User: What surface does the binder cover on this target, a peptidoglycan binding-like domain-containing protein from Azospirillum?

Target: MNRRLLPALTGAMLCGSLLLATPAFAACETDNLPDEMRLAFISGAQEALNEHGFNAGPVDGKMGSRTRTAIRSYQRAAKLPVDGCATQGLLDHLNFSQPKIYGPGKRR

Starting minibinder, 76 residues: MKAMFRFIERQLERLLKEDEEEAKKFLDAFARFMSRRSLIELLKYLAKDPKFRNLVIFIIEKIENGEYDFEGDEEQ

The two are predicted to dock like this:
């Protein structure tokens, strides 16, 4: 008579699944922008991240894995939502926040 | 900021050759997503070249009319 455990396990899995969602996975506000605007935000983020030592890769406006990783690293250090997006909020934080936050790639 | 401003400038130059109204729409779309500080810096950058004068004035008038919601502008 081992069938009585199935309802409890199902319920627990559903609760667990709901708790797995990280609140940082919001859609990027720039995804609905024209390509030219999205490229401008990404290149601005890449330049600023590199200046802060987060190694975002070349400043080419392309959202590659290096750029996304650098964004997330900055967001963690700055206590921002860690969504990997090159948003207006990210750029403002990089460009205007005090004190400046620097990553492990900043030398000299 | 320089990379973003150079990109915007190149796009505005291209659009001005074809249709000033398209250039206005492009810059207006950026202004809606920029902070007040960033937008002012962009306008200062663009104002260096007289061909952008009408675009800069267009955006300044929209700022004065309160047409932009600067969500990142918390403390004055």
């Amino acid at each position: 008579m081992n069938r009585r455990l199935l309802p409890a396990l199902t319920g627990a899995m559903l609760c667990g699944s709901l708790l797995l969602a990280t609140p940082a996975f919001a859609a990027c506000e720039t995804d609905n922008l024209p390509d030219e605007m999205r490229l401008a935000f990404i290149s601005g983020a890449q330049e600023a991240l590199n200046e802060h030592g987060f190694n975002a890769g070349p400043v080419d406006g392309k959202m590659g894995s290096r750029t996304r990783t650098a964004i997330r690293s900055y967001q963690r250090a700055a206590k921002l939502p860690v969504d990997g997006c090159a948003t207006q909020g990210l750029l403002d934080h990089l460009n205007f926040s005090q004190p400046k936050i620097y990553g492990p790639g900043k030398r000299r | 900021m320089k990379a973003m401003f150079r990109f915007i400038e190149r796009q505005l130059e291209r659009l001005l050759k074809e249709d000033e109204e398209e250039a206005k729409k492009f810059l207006d779309a950026f202004a809606r997503f920029m902070s007040r500080r960033s937008l002012i810096e962009l306008l200062k950058y663009l104002a260096k070249d007289p061909k952008f004068r009408n675009l800069v004035i267009f955006i300044i008038e929209k700022i004065e009319n309160g047409e932009y919601d600067f969500e990142g502008d918390e403390e004055q």

Advisor: It covers a mostly helical surface, where the target's hydrophobic Met37, Ala40, Phe41, Leu91 and Phe96 lie alongside acidic Glu36, Glu47 and Asp92. All structures and outcomes here are computed, not measured.

User: How does the first trial, Arg14Ala/Phe30Asp in the binder, compare with the starting baseline?

Advisor: The modelled interface deteriorates sharply, and the variant has no reliable placement. In the baseline, Phe30 in helix 2 rests against the target's Met37, Ala40 and Phe41, while Arg14 in helix 1 only grazes target Glu36. Putting a charge into that hydrophobic patch is the likelier cause, though the replacements are not separated.

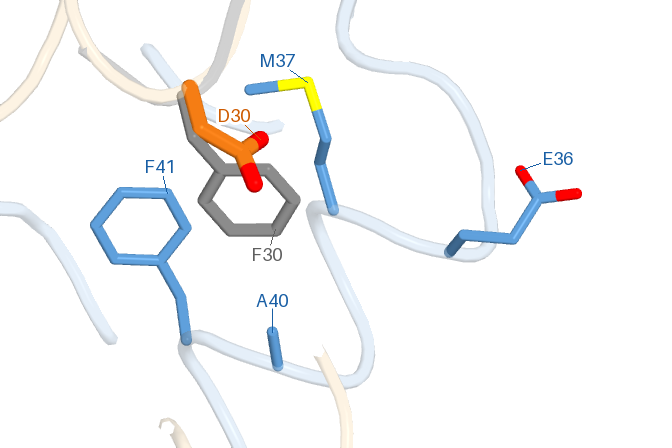
Phe30Asp laid onto the baseline pose near target Met37, Ala40 and Phe41, with the old side chain gray, the new one orange and target residues blue. Only one of the repeated predictions is pictured each time, with dashes for its possible hydrogen bonds; the discussion ignores those that don't recur across predictions.

User: What about Ser35Asp/Arg37Phe?

Advisor: The calculation strongly disfavors it and again yields no dependable pose. The binder's loop residue Ser35 normally hydrogen-bonds to target Asp92, and Arg37 in helix 3 lies against target Phe96. An aspartate facing Asp92 plausibly brings repulsion, and losing the arginine may add to the cost.

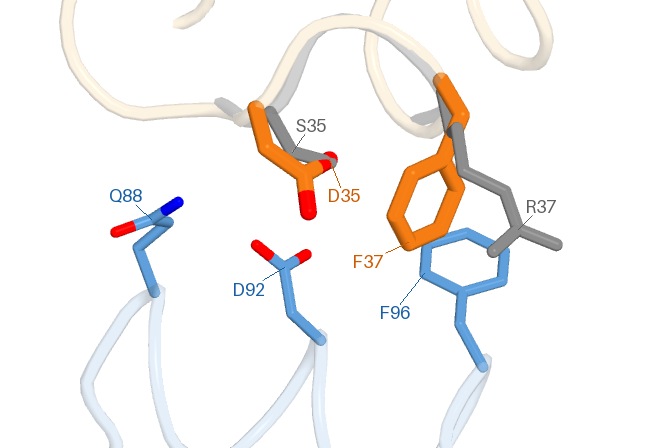
Ser35Asp/Arg37Phe laid onto the baseline pose, with target Gln88, Asp92 and Phe96.

User: And Met1Phe/Met4Gly?

Advisor: This pair is expected to reduce affinity. The binder's Phe1 still meets target Asn95 but lacks methionine's contact with Phe96 and its backbone hydrogen bond to Glu47. In helix 1, Gly4 gives up packing against target Ala40 and Leu91 and merely brushes Gly44. Glycine may also loosen the helix.

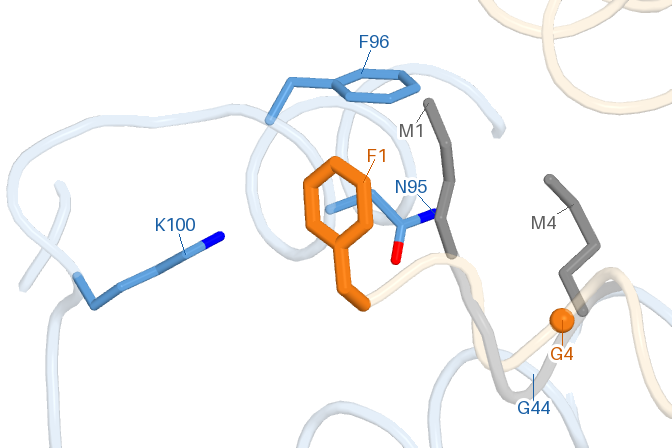
Met1Phe/Met4Gly near target Gly44, Asn95 and Phe96, with the old binder laid onto the new pose.

User: What does Gln11Ala/Ala29Thr/Ser38Ala do?

Advisor: Predicted affinity is essentially unchanged, so the baseline stays. Binder position 11 still skims target Glu36, and position 29 still meets Met37. In helix 3, Ala38 trades a hydrogen bond to target Asp92 for contact with Gln88, while the binder's Arg14 gains a salt bridge to Glu36. Gains and losses may cancel.

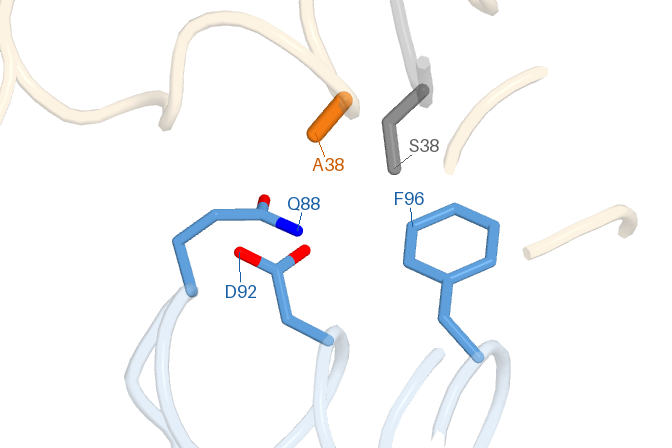
Ser38Ala with target Gln88, Asp92 and Phe96.

User: How about Met4Ile/Ser38Met?

Advisor: It is computed to be neutral and is not kept. The binder's Ile4 retains target Ala40 and touches Phe41 instead of Leu91. Met38 gives up the bond to target Asp92 but reaches Leu91 and Phe96, so hydrophobic packing may compensate for the polar contact.

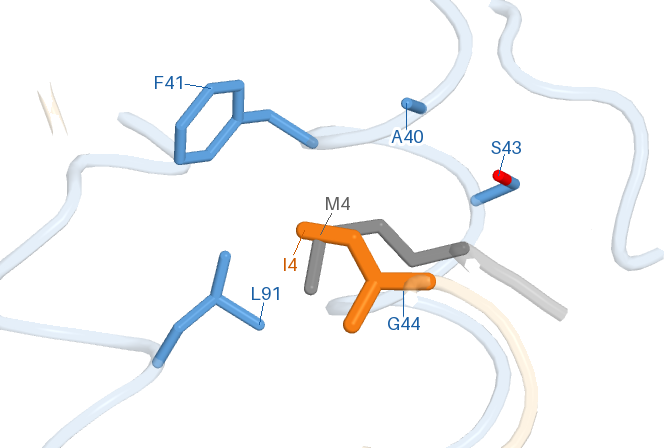
Met4Ile with target Ala40, Phe41 and Leu91.

User: What happens with Phe33Ile/Glu74Pro?

Advisor: The modelled interface improves, and this becomes the baseline. In helix 2, Ile33 keeps the ring's contacts with target Leu33 and Phe41 and adds Met37, suggesting that a smaller branched side chain fits this patch well. Binder position 74, in a loop, has no lasting target contact before or after, but its contribution cannot be excluded.

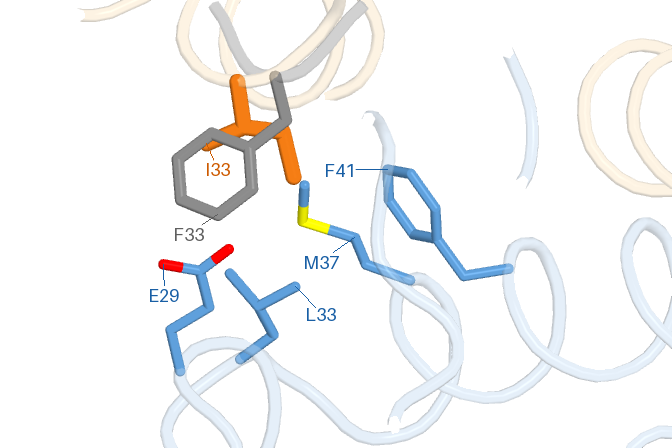
Phe33Ile with target Leu33, Met37 and Phe41.

User: And Phe26Asp/Phe30Leu/Arg37Met on that baseline?

Advisor: The combination is computed to be unfavorable. In helix 2, Phe26 only grazes target Glu36, whereas Asp26 touches Pro34 and brings a like charge close to Glu36. The binder's Leu30 keeps target Met37 and Phe41 but exchanges Ala40 for Leu33, and its new methionine at 37 loses hold of Phe96. Repulsion and rearranged packing could both contribute.

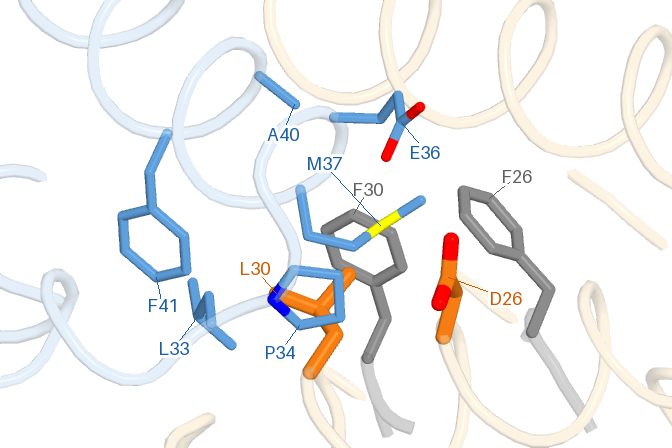
Phe26Asp/Phe30Leu with target Leu33, Pro34, Glu36, Met37, Ala40 and Phe41.

User: What comes of Lys2Arg/Ala29Val/Arg37Val?

Advisor: It is expected to reduce affinity greatly. Yet the replaced residues keep their respective target partners, Glu47, Met37 and Phe96. Elsewhere, target Met37 loses the binder's Ile33 and gains its Phe26. These contacts do not explain so large a drop.

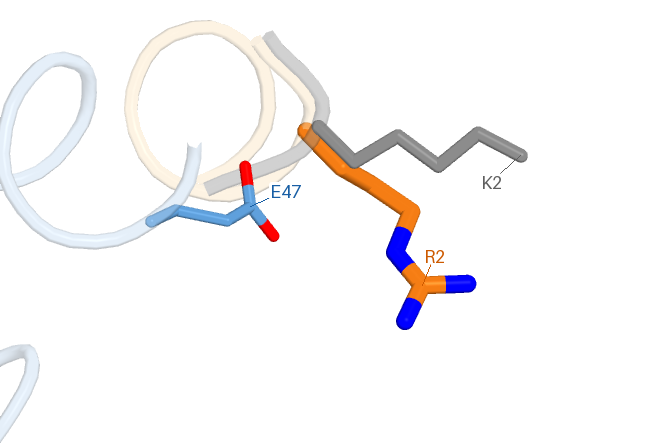
Lys2Arg with target Glu47.

User: How does Met1Leu/Arg10Lys fare?

Advisor: The calculation disfavors it. The binder's Leu1 still lies against target Asn95 and Phe96 but loses the backbone hydrogen bond to Glu47, and its Met34 leaves target Gln88. Position 10 in helix 1 has no persistent contact either way. The lost interactions may account for the decline.

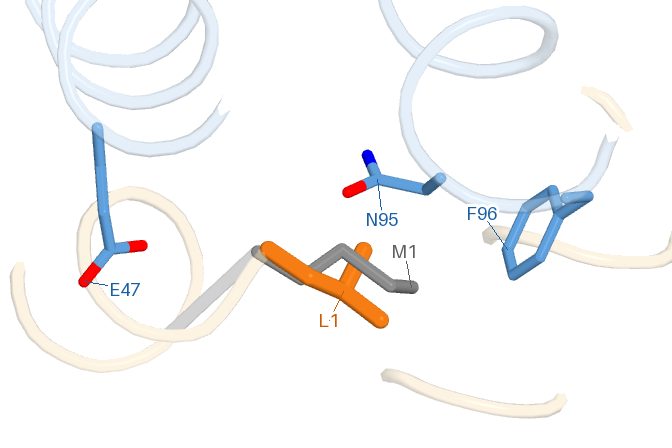
Met1Leu with target Glu47, Asn95 and Phe96.

User: What if the pair is Met1Leu/Phe7Val?

Advisor: The modelled interface holds about level, and the baseline stays. This time Leu1 keeps the bond to target Glu47, so leucine does not necessarily break it. In helix 1, Val7 retains target Leu39 and Ala40 while letting go of Glu36, and the binder's Ala3 gains contact with Ser43.

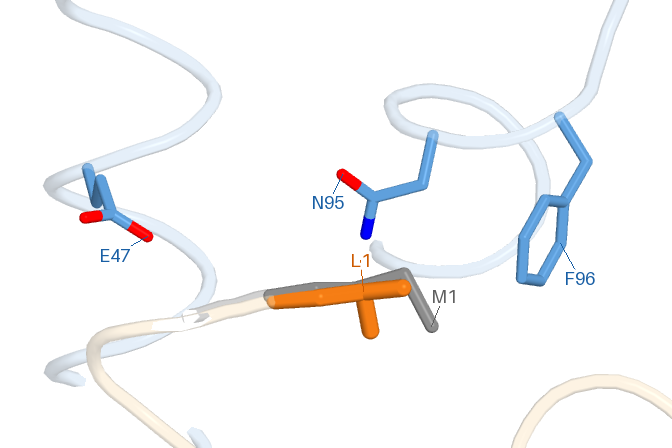
Met1Leu in this variant, beside target Glu47, Asn95 and Phe96.

User: And Lys2His/Glu71Ser?

Advisor: This trial is expected to enhance affinity, and both replacements carry forward. At the start of helix 1, His2 makes the same backbone hydrogen bond to target Glu47 as lysine, and loop position 71 has no stable contact with either side chain. Removing a negative charge might suit an acidic site, but the contacts offer no explanation.

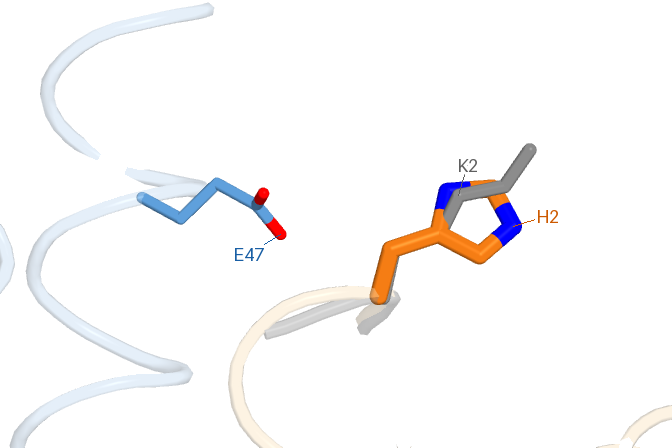
Lys2His with target Glu47.

User: What about Ile33Val/Glu41Tyr?

Advisor: It is favored by the calculation and becomes the baseline. The binder's Val33 keeps only Phe41 among its target partners, losing Leu33 and Met37. In helix 3, Tyr41 takes over glutamate's contact with target Phe96, and the binder's Pro74 now reaches Asp92. An aromatic partner for Phe96 could outweigh the reduced packing at 33, though neither replacement is tested alone.

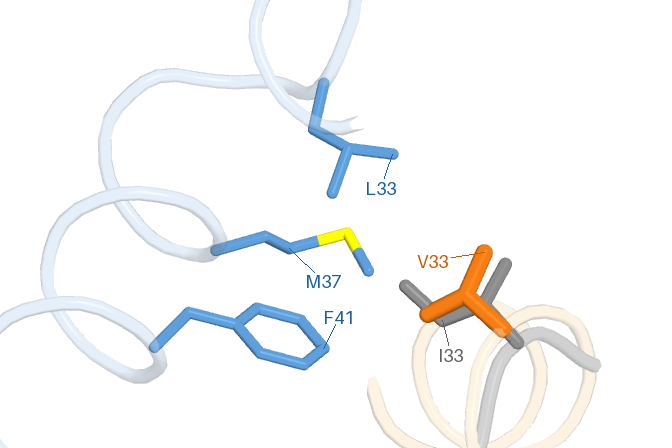
Ile33Val with target Leu33, Met37 and Phe41.

User: How does Gln11Asp/Arg37Pro/Tyr41Phe compare?

Advisor: The modelled interface deteriorates. The binder's Asp11 presses against target Glu36, which glutamine only skims, while Pro37 and Phe41 in the binder both maintain contact with target Phe96. Neighboring acids, a proline in helix 3 and the missing tyrosine hydroxyl are all possible costs.

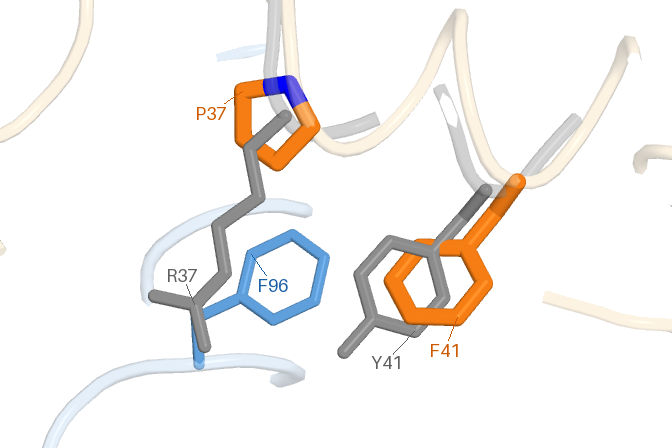
Arg37Pro/Tyr41Phe with target Phe96.

User: What does His2Arg/Phe7Val/Pro50Gly give?

Advisor: It is computed to be favorable, making it the new baseline. Arg2 preserves the backbone bond to target Glu47, and Val7 keeps Leu39 and Ala40 but releases Glu36. The binder's Gln11 now settles against Glu36 and its Met4 against Leu91, while Pro74 leaves Asp92. Position 50 in helix 4 has no regular target contact before or after. Since Val7 also appears in a neutral trial and Arg2 in a strongly disfavored one, the gain may depend on context or on Gly50.

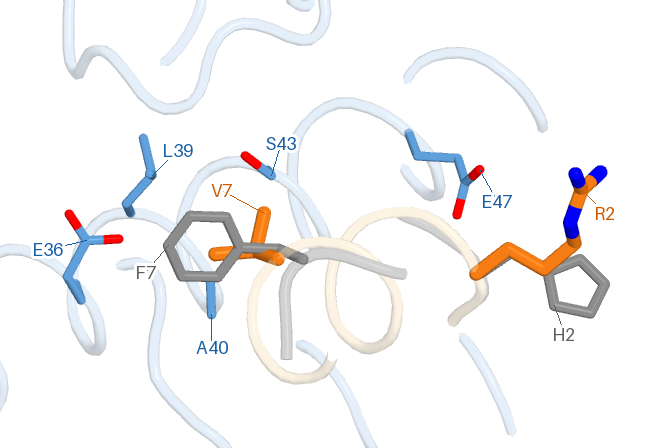
His2Arg/Phe7Val with target Glu36, Leu39, Ala40 and Glu47.

User: And Gln11Met/Phe26Arg/Arg37Lys?

Advisor: Expected affinity hardly moves, so these are not kept. The binder's Met11 and Lys37 preserve contacts with target Glu36 and Phe96, respectively. Arg26 turns packing against Glu36 into a salt bridge, and Arg14 joins it. However, the binder's Met4, Phe30 and Met34 lose target Leu91, Phe41 and Gln88, respectively, which may offset the charge pairing.

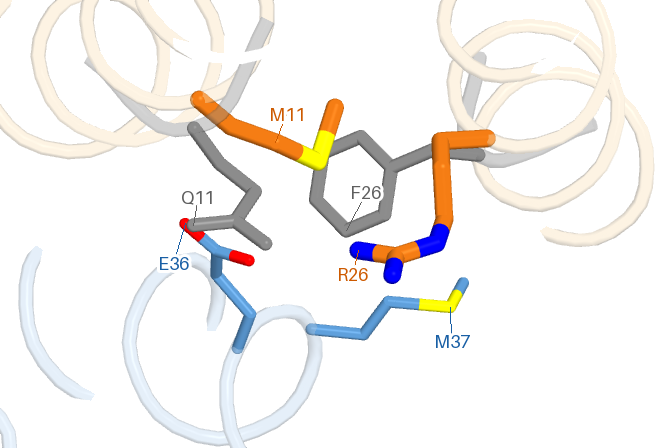
Gln11Met/Phe26Arg with target Glu36 and Met37.

User: How about Met4Phe/Gln11His?

Advisor: The calculation shows no clear preference, and the baseline stands. Like methionine, the binder's Phe4 nestles against target Ala40, Phe41 and Leu91, and His11 stays on Glu36. The binder's Phe26 gains target Met37, while Ser38 loses its bond to Asp92. Position 4 appears to accept a ring without obvious benefit.

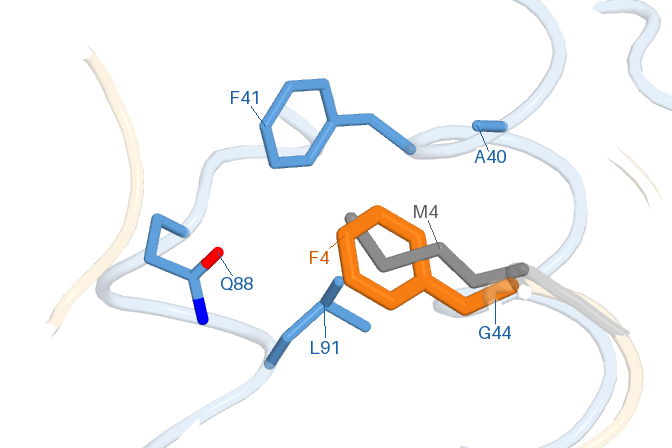
Met4Phe with target Ala40, Phe41 and Leu91.

User: Which design is best overall, and what does this target want from a binder?

Advisor: The best is the baseline reached with His2Arg/Phe7Val/Pro50Gly: MRAMFRVIERQLERLLKEDEEEAKKFLDAFARVMSRRSLIYLLKYLAKDGKFRNLVIFIIEKIENGEYDFSGDPEQ

Relative to the start, it carries Lys2Arg/Phe7Val/Phe33Val/Glu41Tyr/Pro50Gly/Glu71Ser/Glu74Pro. Together these are expected to enhance affinity greatly, and the interface is modelled with confidence.

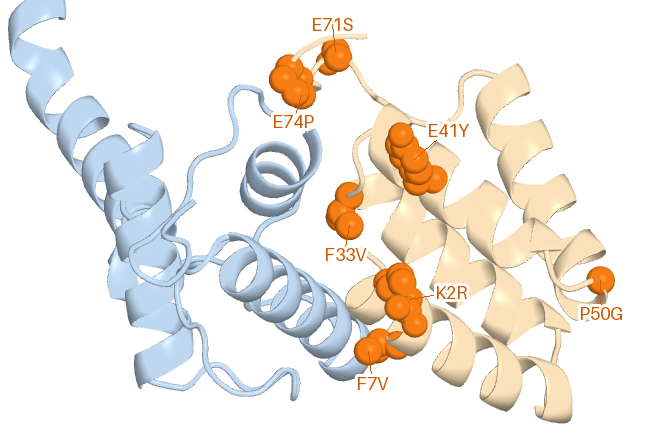
The whole final complex, with the target pale blue, the binder pale orange and side chains that differ from the start as orange spheres.

The predictions favor hydrophobic coverage of the target's Met37, Ala40, Phe41 and Leu91, although every trial combines replacements, so individual preferences are inferred. On the binder, that means phenylalanine at 30, a substantial nonpolar side chain at 4 and a compact branched one at 33, with valine sufficient at 7. Around target Phe96, they favor the binder's Met1, Tyr41 and a long positive side chain at 37, where every variant with a nonpolar residue is disfavored.

Among polar contacts, they favor keeping the backbone of binder positions 1 to 3 bonded to target Glu47, and Ser35 bonded to target Asp92, while the binder's Ser38 seems more replaceable. They argue against glycine at binder position 4, aspartate at 30, and acids at 11, 26 or 35, which face the target's own acids. Added salt bridges to target Glu36 bring no net predicted gain in variants that also lose other contacts.